Nanobody mutations against a cytochrome oxidase copper A domain protein

The target is a cytochrome oxidase subunit II copper A binding domain-containing protein from Acidobacteriota bacterium.

Target sequence: MLRKTLSILAALLSTFFVNACNSKHSAQKTTFLPVTMRRFAIEPDVIRVKQGEDVVLVVSTKDVQHGFQIEDMGINEPIQPGKPASIHLDTSKNGEFSMACSIICGPGHNGMTGKIVVE

Starting nanobody, numbered sequentially along the chain: QVQLVESGGGLVQAGGSLRLSCAASGRTFSIYFMAWFRQAPGKEREFVAAVDRGGSTNYADSVKGRFTISRDNAKNTVFLQMNSLKPEDTAVYYCAASRPLGGRRSYEYFEYWGQGTQVTVSS

Every structure and binding outcome here comes from computation rather than experiment.

Mutant 1 carries Leu101Val and Tyr107Glu, both in CDR3, and is predicted to engage the target far less strongly than the running best, here the starting design. Leu101 rests against target His88, while Tyr107 hydrogen-bonds to target Glu77 and packs on it and Ile87. The mutant has no reliable pose. A glutamate beside Glu77 may be repelled, though the shorter valine could also contribute.

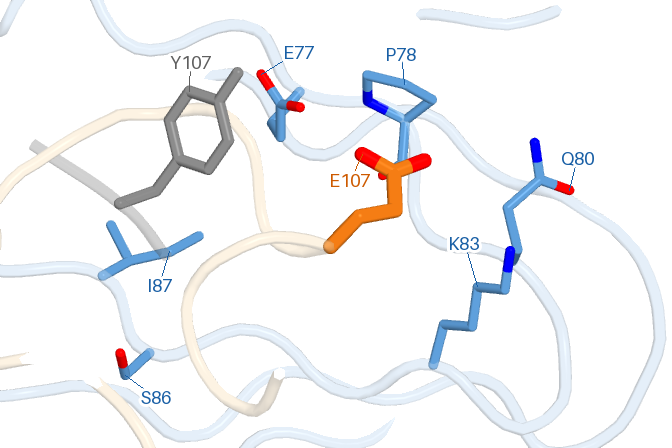
Tyr107Glu is overlaid on the earlier pose near target Glu77 and Ile87, with the old side chain gray, the new one orange and target residues blue. Only one of the repeated predictions is pictured each time, with dashes for its possible hydrogen bonds; the description keeps to bonds found in a majority of the models.

Mutant 2 has Phe33Tyr in CDR1 and Asn58Ser in CDR2: predicted binding is up against the running best. Tyr33 keeps the ring's contact with target Phe32 and also reaches target Val56. Ser58 gives up asparagine's contact with target Thr31 but still packs on Phe32 and hydrogen-bonds to its backbone. The added packing may help, although neither mutation is tested alone. Both carry forward.

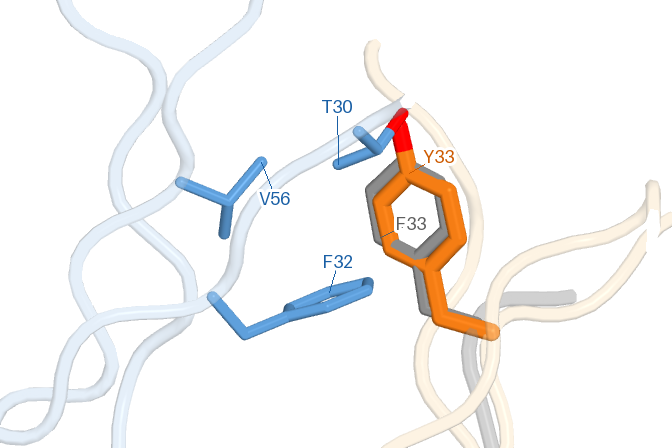
Phe33Tyr is shown with target Thr30, Phe32 and Val56.

For mutant 3, Ser56Asp in CDR2 with Tyr109Phe in CDR3, the model expects binding to fall sharply. Ser56 lies against target Lys29. Tyr109 packs on target Lys83 and Ala85 and hydrogen-bonds to the backbone of Pro78. Phenylalanine lacks the hydroxyl for that bond, while aspartate might seem a good partner for lysine. With no dependable pose, the cause stays open.

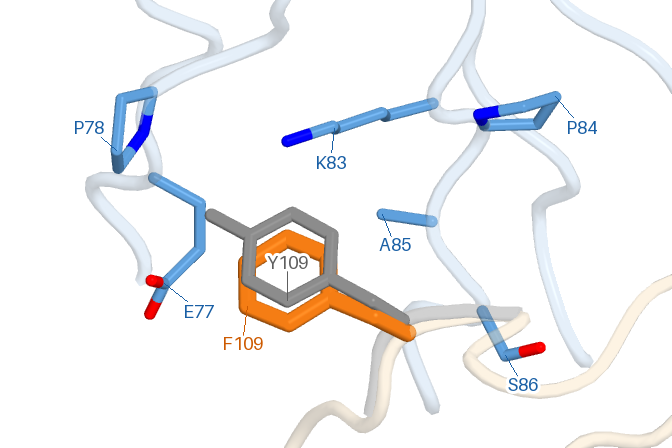
Tyr109Phe is shown with target Pro78, Lys83 and Ala85.

Mutant 4 combines Ala50Glu in CDR2 with Tyr109Val, and the running best is by far the better predicted binder of the two. Ala50 sits against target Phe32, where a long, charged side chain is probably hard to accommodate. Valine also removes the ring and hydroxyl of Tyr109. The model cannot place this mutant with confidence.

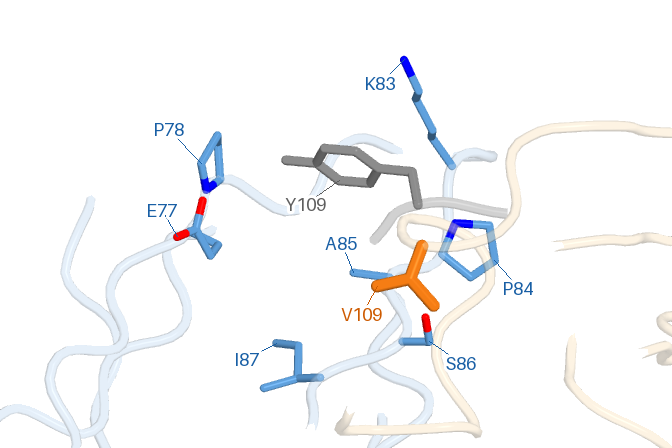
Tyr109Val is overlaid on the earlier pose near target Pro78, Lys83 and Ala85.

Mutant 5, with Gly54Asp and Ser58Asp in CDR2, is modelled as engaging the target much more weakly than the running best. Gly54 has no steady target contact, whereas Ser58 bonds to the backbone of target Phe32. No convincing pose emerges. A carboxylate may be costly to bury beside Phe32, or the loop may need glycine's flexibility.

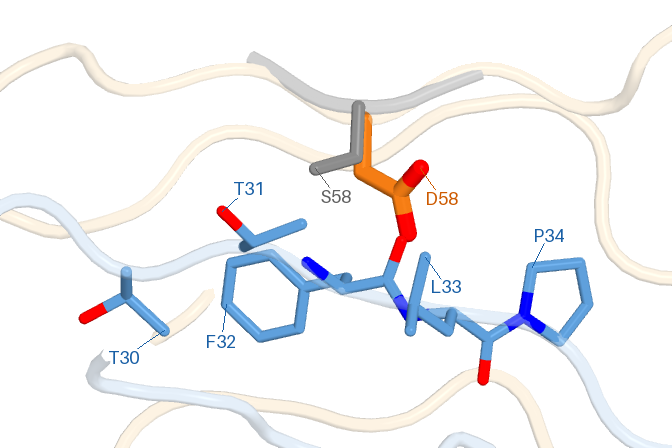
Ser58Asp is overlaid on the earlier pose near target Thr31, Phe32 and Leu33.

Mutant 6 brings Leu101Ile and Glu108Gly to CDR3, and predicted binding goes up. Ile101 loses leucine's steady contact with target His88. Gly108 keeps the backbone-to-backbone hydrogen bond with target Ser86 but drops a further bond to that residue. Binder Tyr107 also loses its bond to target Glu77 and its packing on Ile87, and binder Phe110 leaves target Ala85. These losses do not explain the gain, though removing a negative charge near Glu77 might. Both mutations are kept.

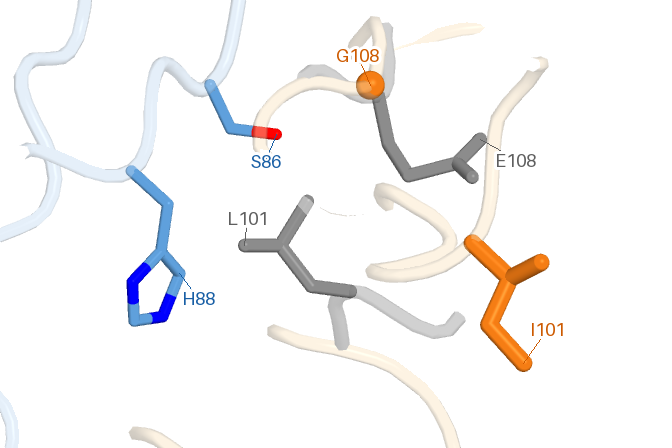
Glu108Gly and Leu101Ile are shown with target Ser86 and His88.

For mutant 7, Tyr33Glu with Tyr107Glu, binding is expected to drop steeply. In the running best, Tyr33 packs on target Phe32, Val56 and His88 and hydrogen-bonds to His88, while Tyr107 leans on target Glu77. The mutant yields no trustworthy pose. One glutamate replaces a ring on a largely nonpolar patch and the other approaches an acid, so either could be responsible.

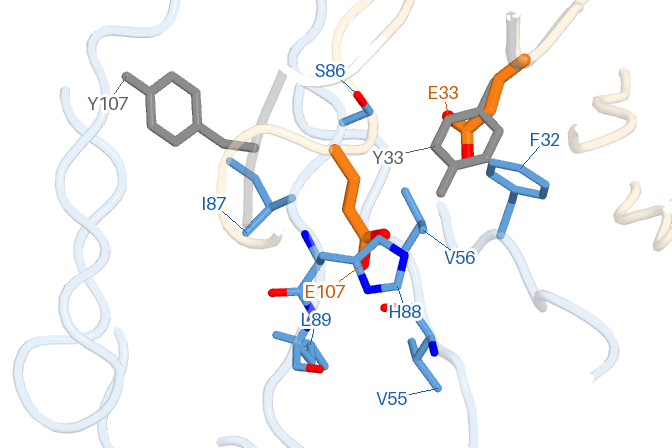
Tyr33Glu and Tyr107Glu are overlaid on the earlier pose near target Phe32, Val56, Ile87 and His88.

Mutant 8 carries Tyr107Gly and Tyr109Pro in CDR3, and it is a better predicted binder than the running best. Tyr107's packing on target Glu77 goes, as do Tyr109's bonds to Glu77 and the Pro78 backbone and its packing on Ala85. The new residues only graze the target, but binder Phe110 gains packing on target Ala85 and Ser86. Glycine and proline may shape the loop so that Phe110 seats better, which would suggest that neither tyrosine is essential. Both mutations carry forward.

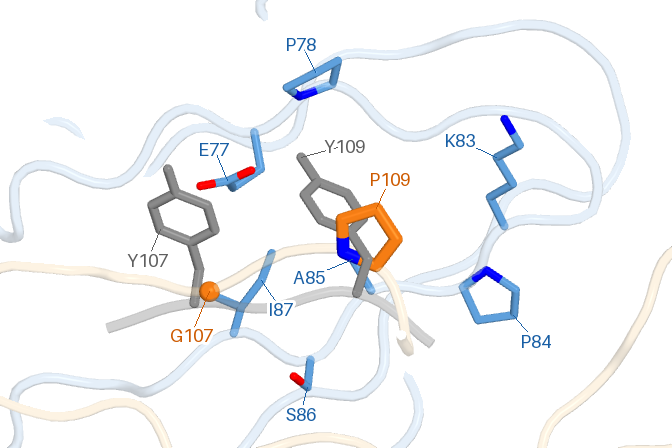
Tyr109Pro and Tyr107Gly are shown with target Glu77, Pro84, Ala85 and Ser86.

Mutant 9, with Thr57Ala in CDR2 and Ser98Val in CDR3, is predicted to engage the target more strongly than the running best. Position 57 makes no steady target contact before or after. At position 98, a hydrogen bond to target Ser86 gives way to valine packing on the same residue. A snug nonpolar fit may be worth more than that bond, though an indirect effect of Ala57 remains possible. Both are kept.

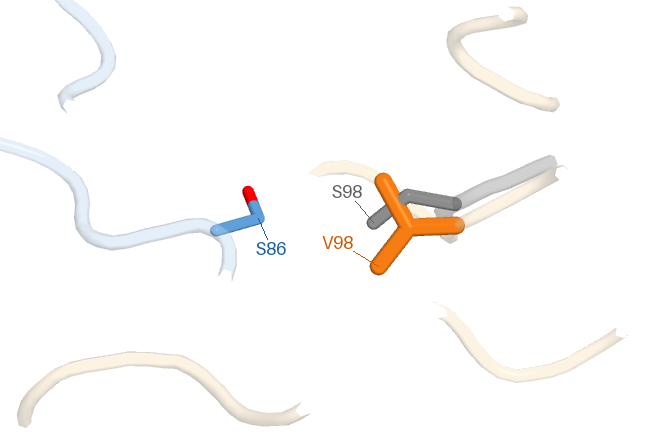
Ser98Val is shown with target Ser86.

Mutant 10 has Ala50Asn and Ser58Lys in CDR2: computed binding is far down against the running best. Both original residues touch target Phe32, and Ser58 bonds to its backbone. Both replacements are larger and polar, and lysine adds a charge. Crowding around Phe32 is a plausible reason that no reliable pose forms.

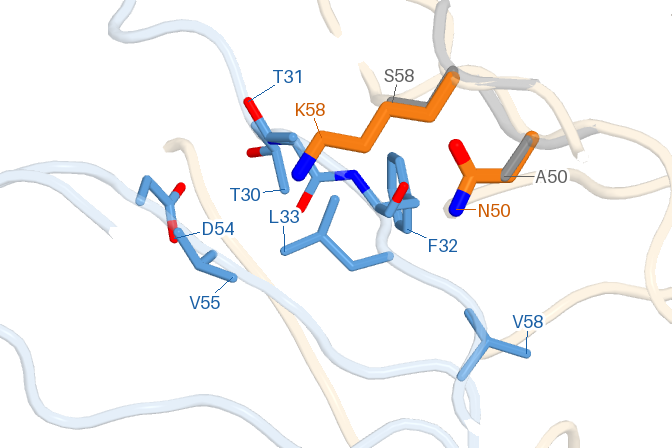
Ser58Lys and Ala50Asn are overlaid on the earlier pose near target Thr31, Phe32 and Val58.

For mutant 11, Ser58Gly in CDR2 with Phe110Gln in CDR3, the model expects a large fall in binding. Gly58 loses the bond to target Phe32 and hardly reaches it. Phe110 packs on target Val58, Pro84, Ala85 and Ser86 and pairs with the Pro84 backbone, whereas Gln110 holds no steady contact. The pose shifts: binder Val98 leaves target Ser86, and binder Ser106 leaves target Ile75 and His88. Binder Asp52 gains a bond to target Thr30, and binder Pro100 meets target Val56 and Ser86, but these apparently do not compensate. Losing the ring as an anchor is the likelier cause, though it is not isolated.

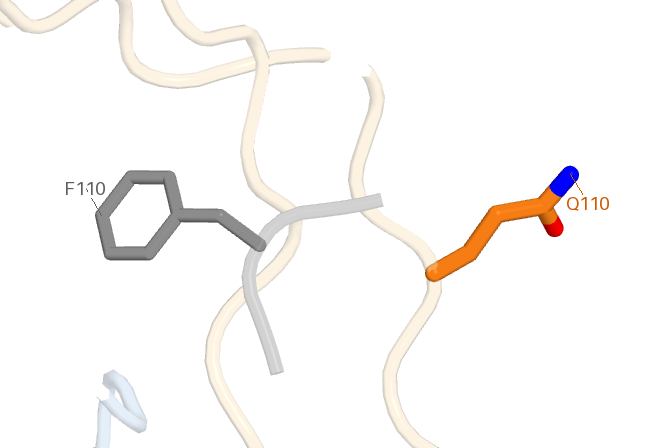
Phe110Gln is shown with the old binder overlaid on the new pose and no target residue near enough to draw.

Mutant 12 pairs Val98Pro with Gly108Trp in CDR3, and of the two designs the running best is the better predicted binder. Pro98 only brushes target Ser86, where valine packs. Trp108 retains the backbone pairing with Ser86, adds another bond to it and packs on target His88. Binder Tyr33 also gains bonds to both residues and packing on Ser86. More contacts do not mean a better result here, perhaps because proline strains the loop or valine's packing matters more.

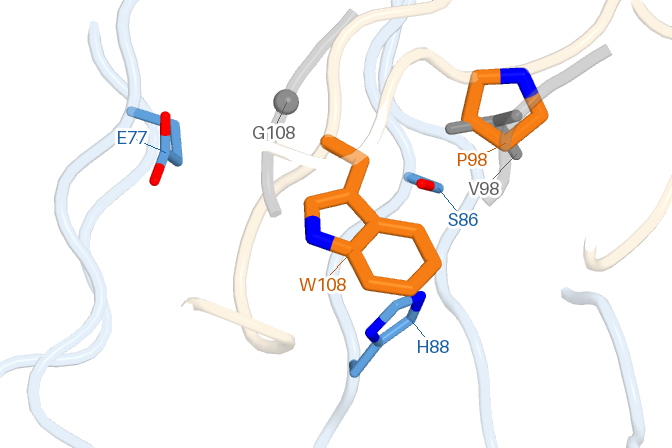
Gly108Trp and Val98Pro are shown with target Glu77, Ser86 and His88.

Mutant 13, with Ser106Thr and Gly108Leu in CDR3, is modelled as engaging the target about as strongly as the running best. Like serine, Thr106 packs on target Ile75, hydrogen-bonds to Glu77 and pairs with the His88 backbone. Leu108 keeps the pairing with target Ser86 and adds a bond to it, and the backbone of binder Gly107 gains one to Glu77. This stretch seems to bind largely through its main chain, which would explain the tolerance. Neither mutation is kept.

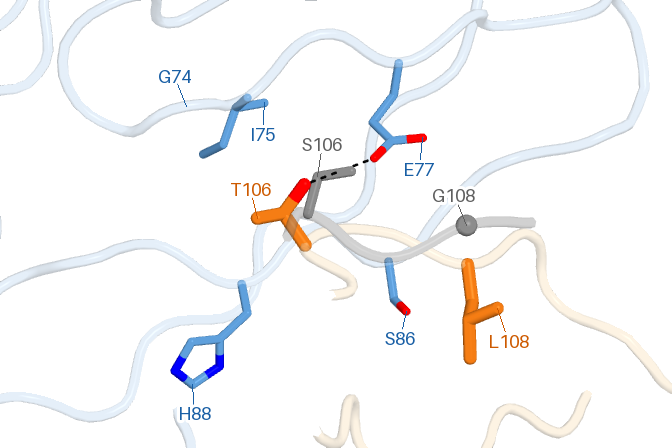
Ser106Thr and Gly108Leu are shown with target Ile75, Glu77, Ser86 and His88.

Mutant 14 has Tyr33Met in CDR1 and Ser58Leu in CDR2, and predicted binding is sharply down. Tyr33 now covers target Thr30, Phe32 and Val56, and flexible methionine may be a poor substitute for its flat ring. Leucine's side chain cannot make Ser58's bond to the Phe32 backbone. The model finds no settled pose.

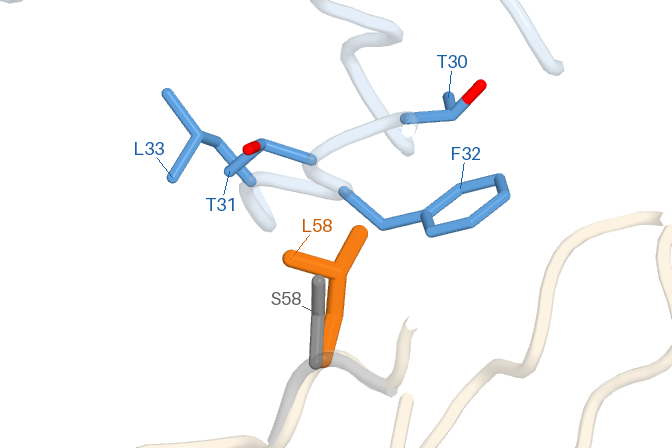
Ser58Leu is overlaid on the earlier pose near target Thr30, Thr31 and Phe32.

For mutant 15, Ala50Asp with Asp52Val in CDR2, binding is expected to fall a long way. Ala50 touches target Phe32, while Asp52 packs on target Thr30 and Phe32 and bonds to the Thr30 backbone. The mutant has no credible pose. It probably presses a charge against the aromatic ring while giving up a useful polar contact.

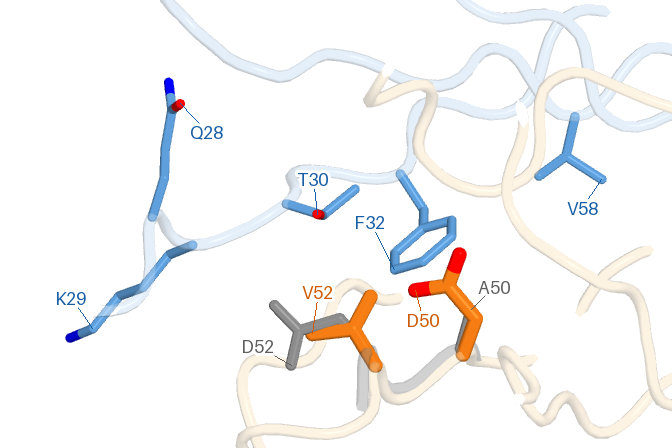
Asp52Val and Ala50Asp are overlaid on the earlier pose near target Lys29, Thr30 and Phe32.

Mutant 16 combines Tyr33Leu in CDR1 with Ala50Val in CDR2, and the running best is much the better predicted binder. Both original residues pack on target Phe32. The replacements are nonpolar, yet no dependable pose results, suggesting that shape matters here as well as hydrophobicity.

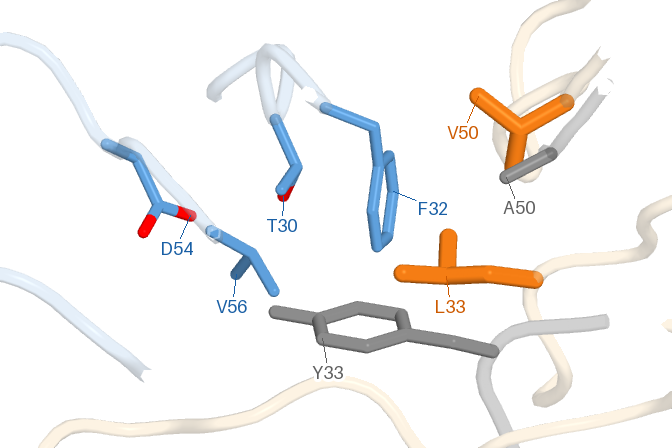
Tyr33Leu and Ala50Val are shown with target Thr30, Phe32 and Val56.

The best design overall is mutant 9, which has a confidently modelled interface and is predicted to bind far better than the start. It carries Phe33Tyr, Thr57Ala, Asn58Ser, Ser98Val, Leu101Ile, Tyr107Gly, Glu108Gly and Tyr109Pro.

Final sequence: QVQLVESGGGLVQAGGSLRLSCAASGRTFSIYYMAWFRQAPGKEREFVAAVDRGGSASYADSVKGRFTISRDNAKNTVFLQMNSLKPEDTAVYYCAAVRPIGGRRSGGPFEYWGQGTQVTVSS

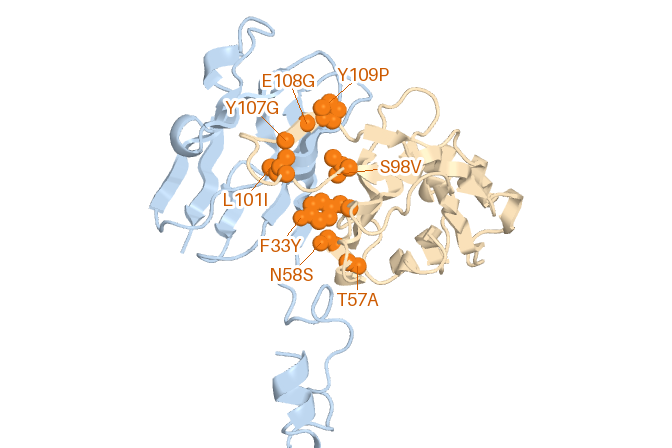
The final complex shows the target in pale blue, the binder in pale orange and side chains that differ from the start as orange spheres.

Around target Phe32, the predictions favor an aromatic ring at binder position 33, alanine at 50, and a small polar residue at 58 that bonds to the target backbone, with Asp52 holding target Thr30. In CDR3 they favor valine at 98 against target Ser86, serine or threonine at 106, and phenylalanine at 110 against target Val58 and Pro84 to Ser86. The backbones of binder residues 106, 108 and 110 pair with target His88, Ser86 and Pro84, and glycine at 107 with proline at 109 suits this stretch. Framework residues Phe37, Phe47 and Trp113, never mutated here, add packing on target Pro34, Val58 and Pro84.

The predictions disfavor larger or charged residues at binder position 50, bulk or charge at 58, glutamate at 107, proline at 98, and loss of the ring at 33 or 110. Since every mutant changes two positions, these preferences remain inferences.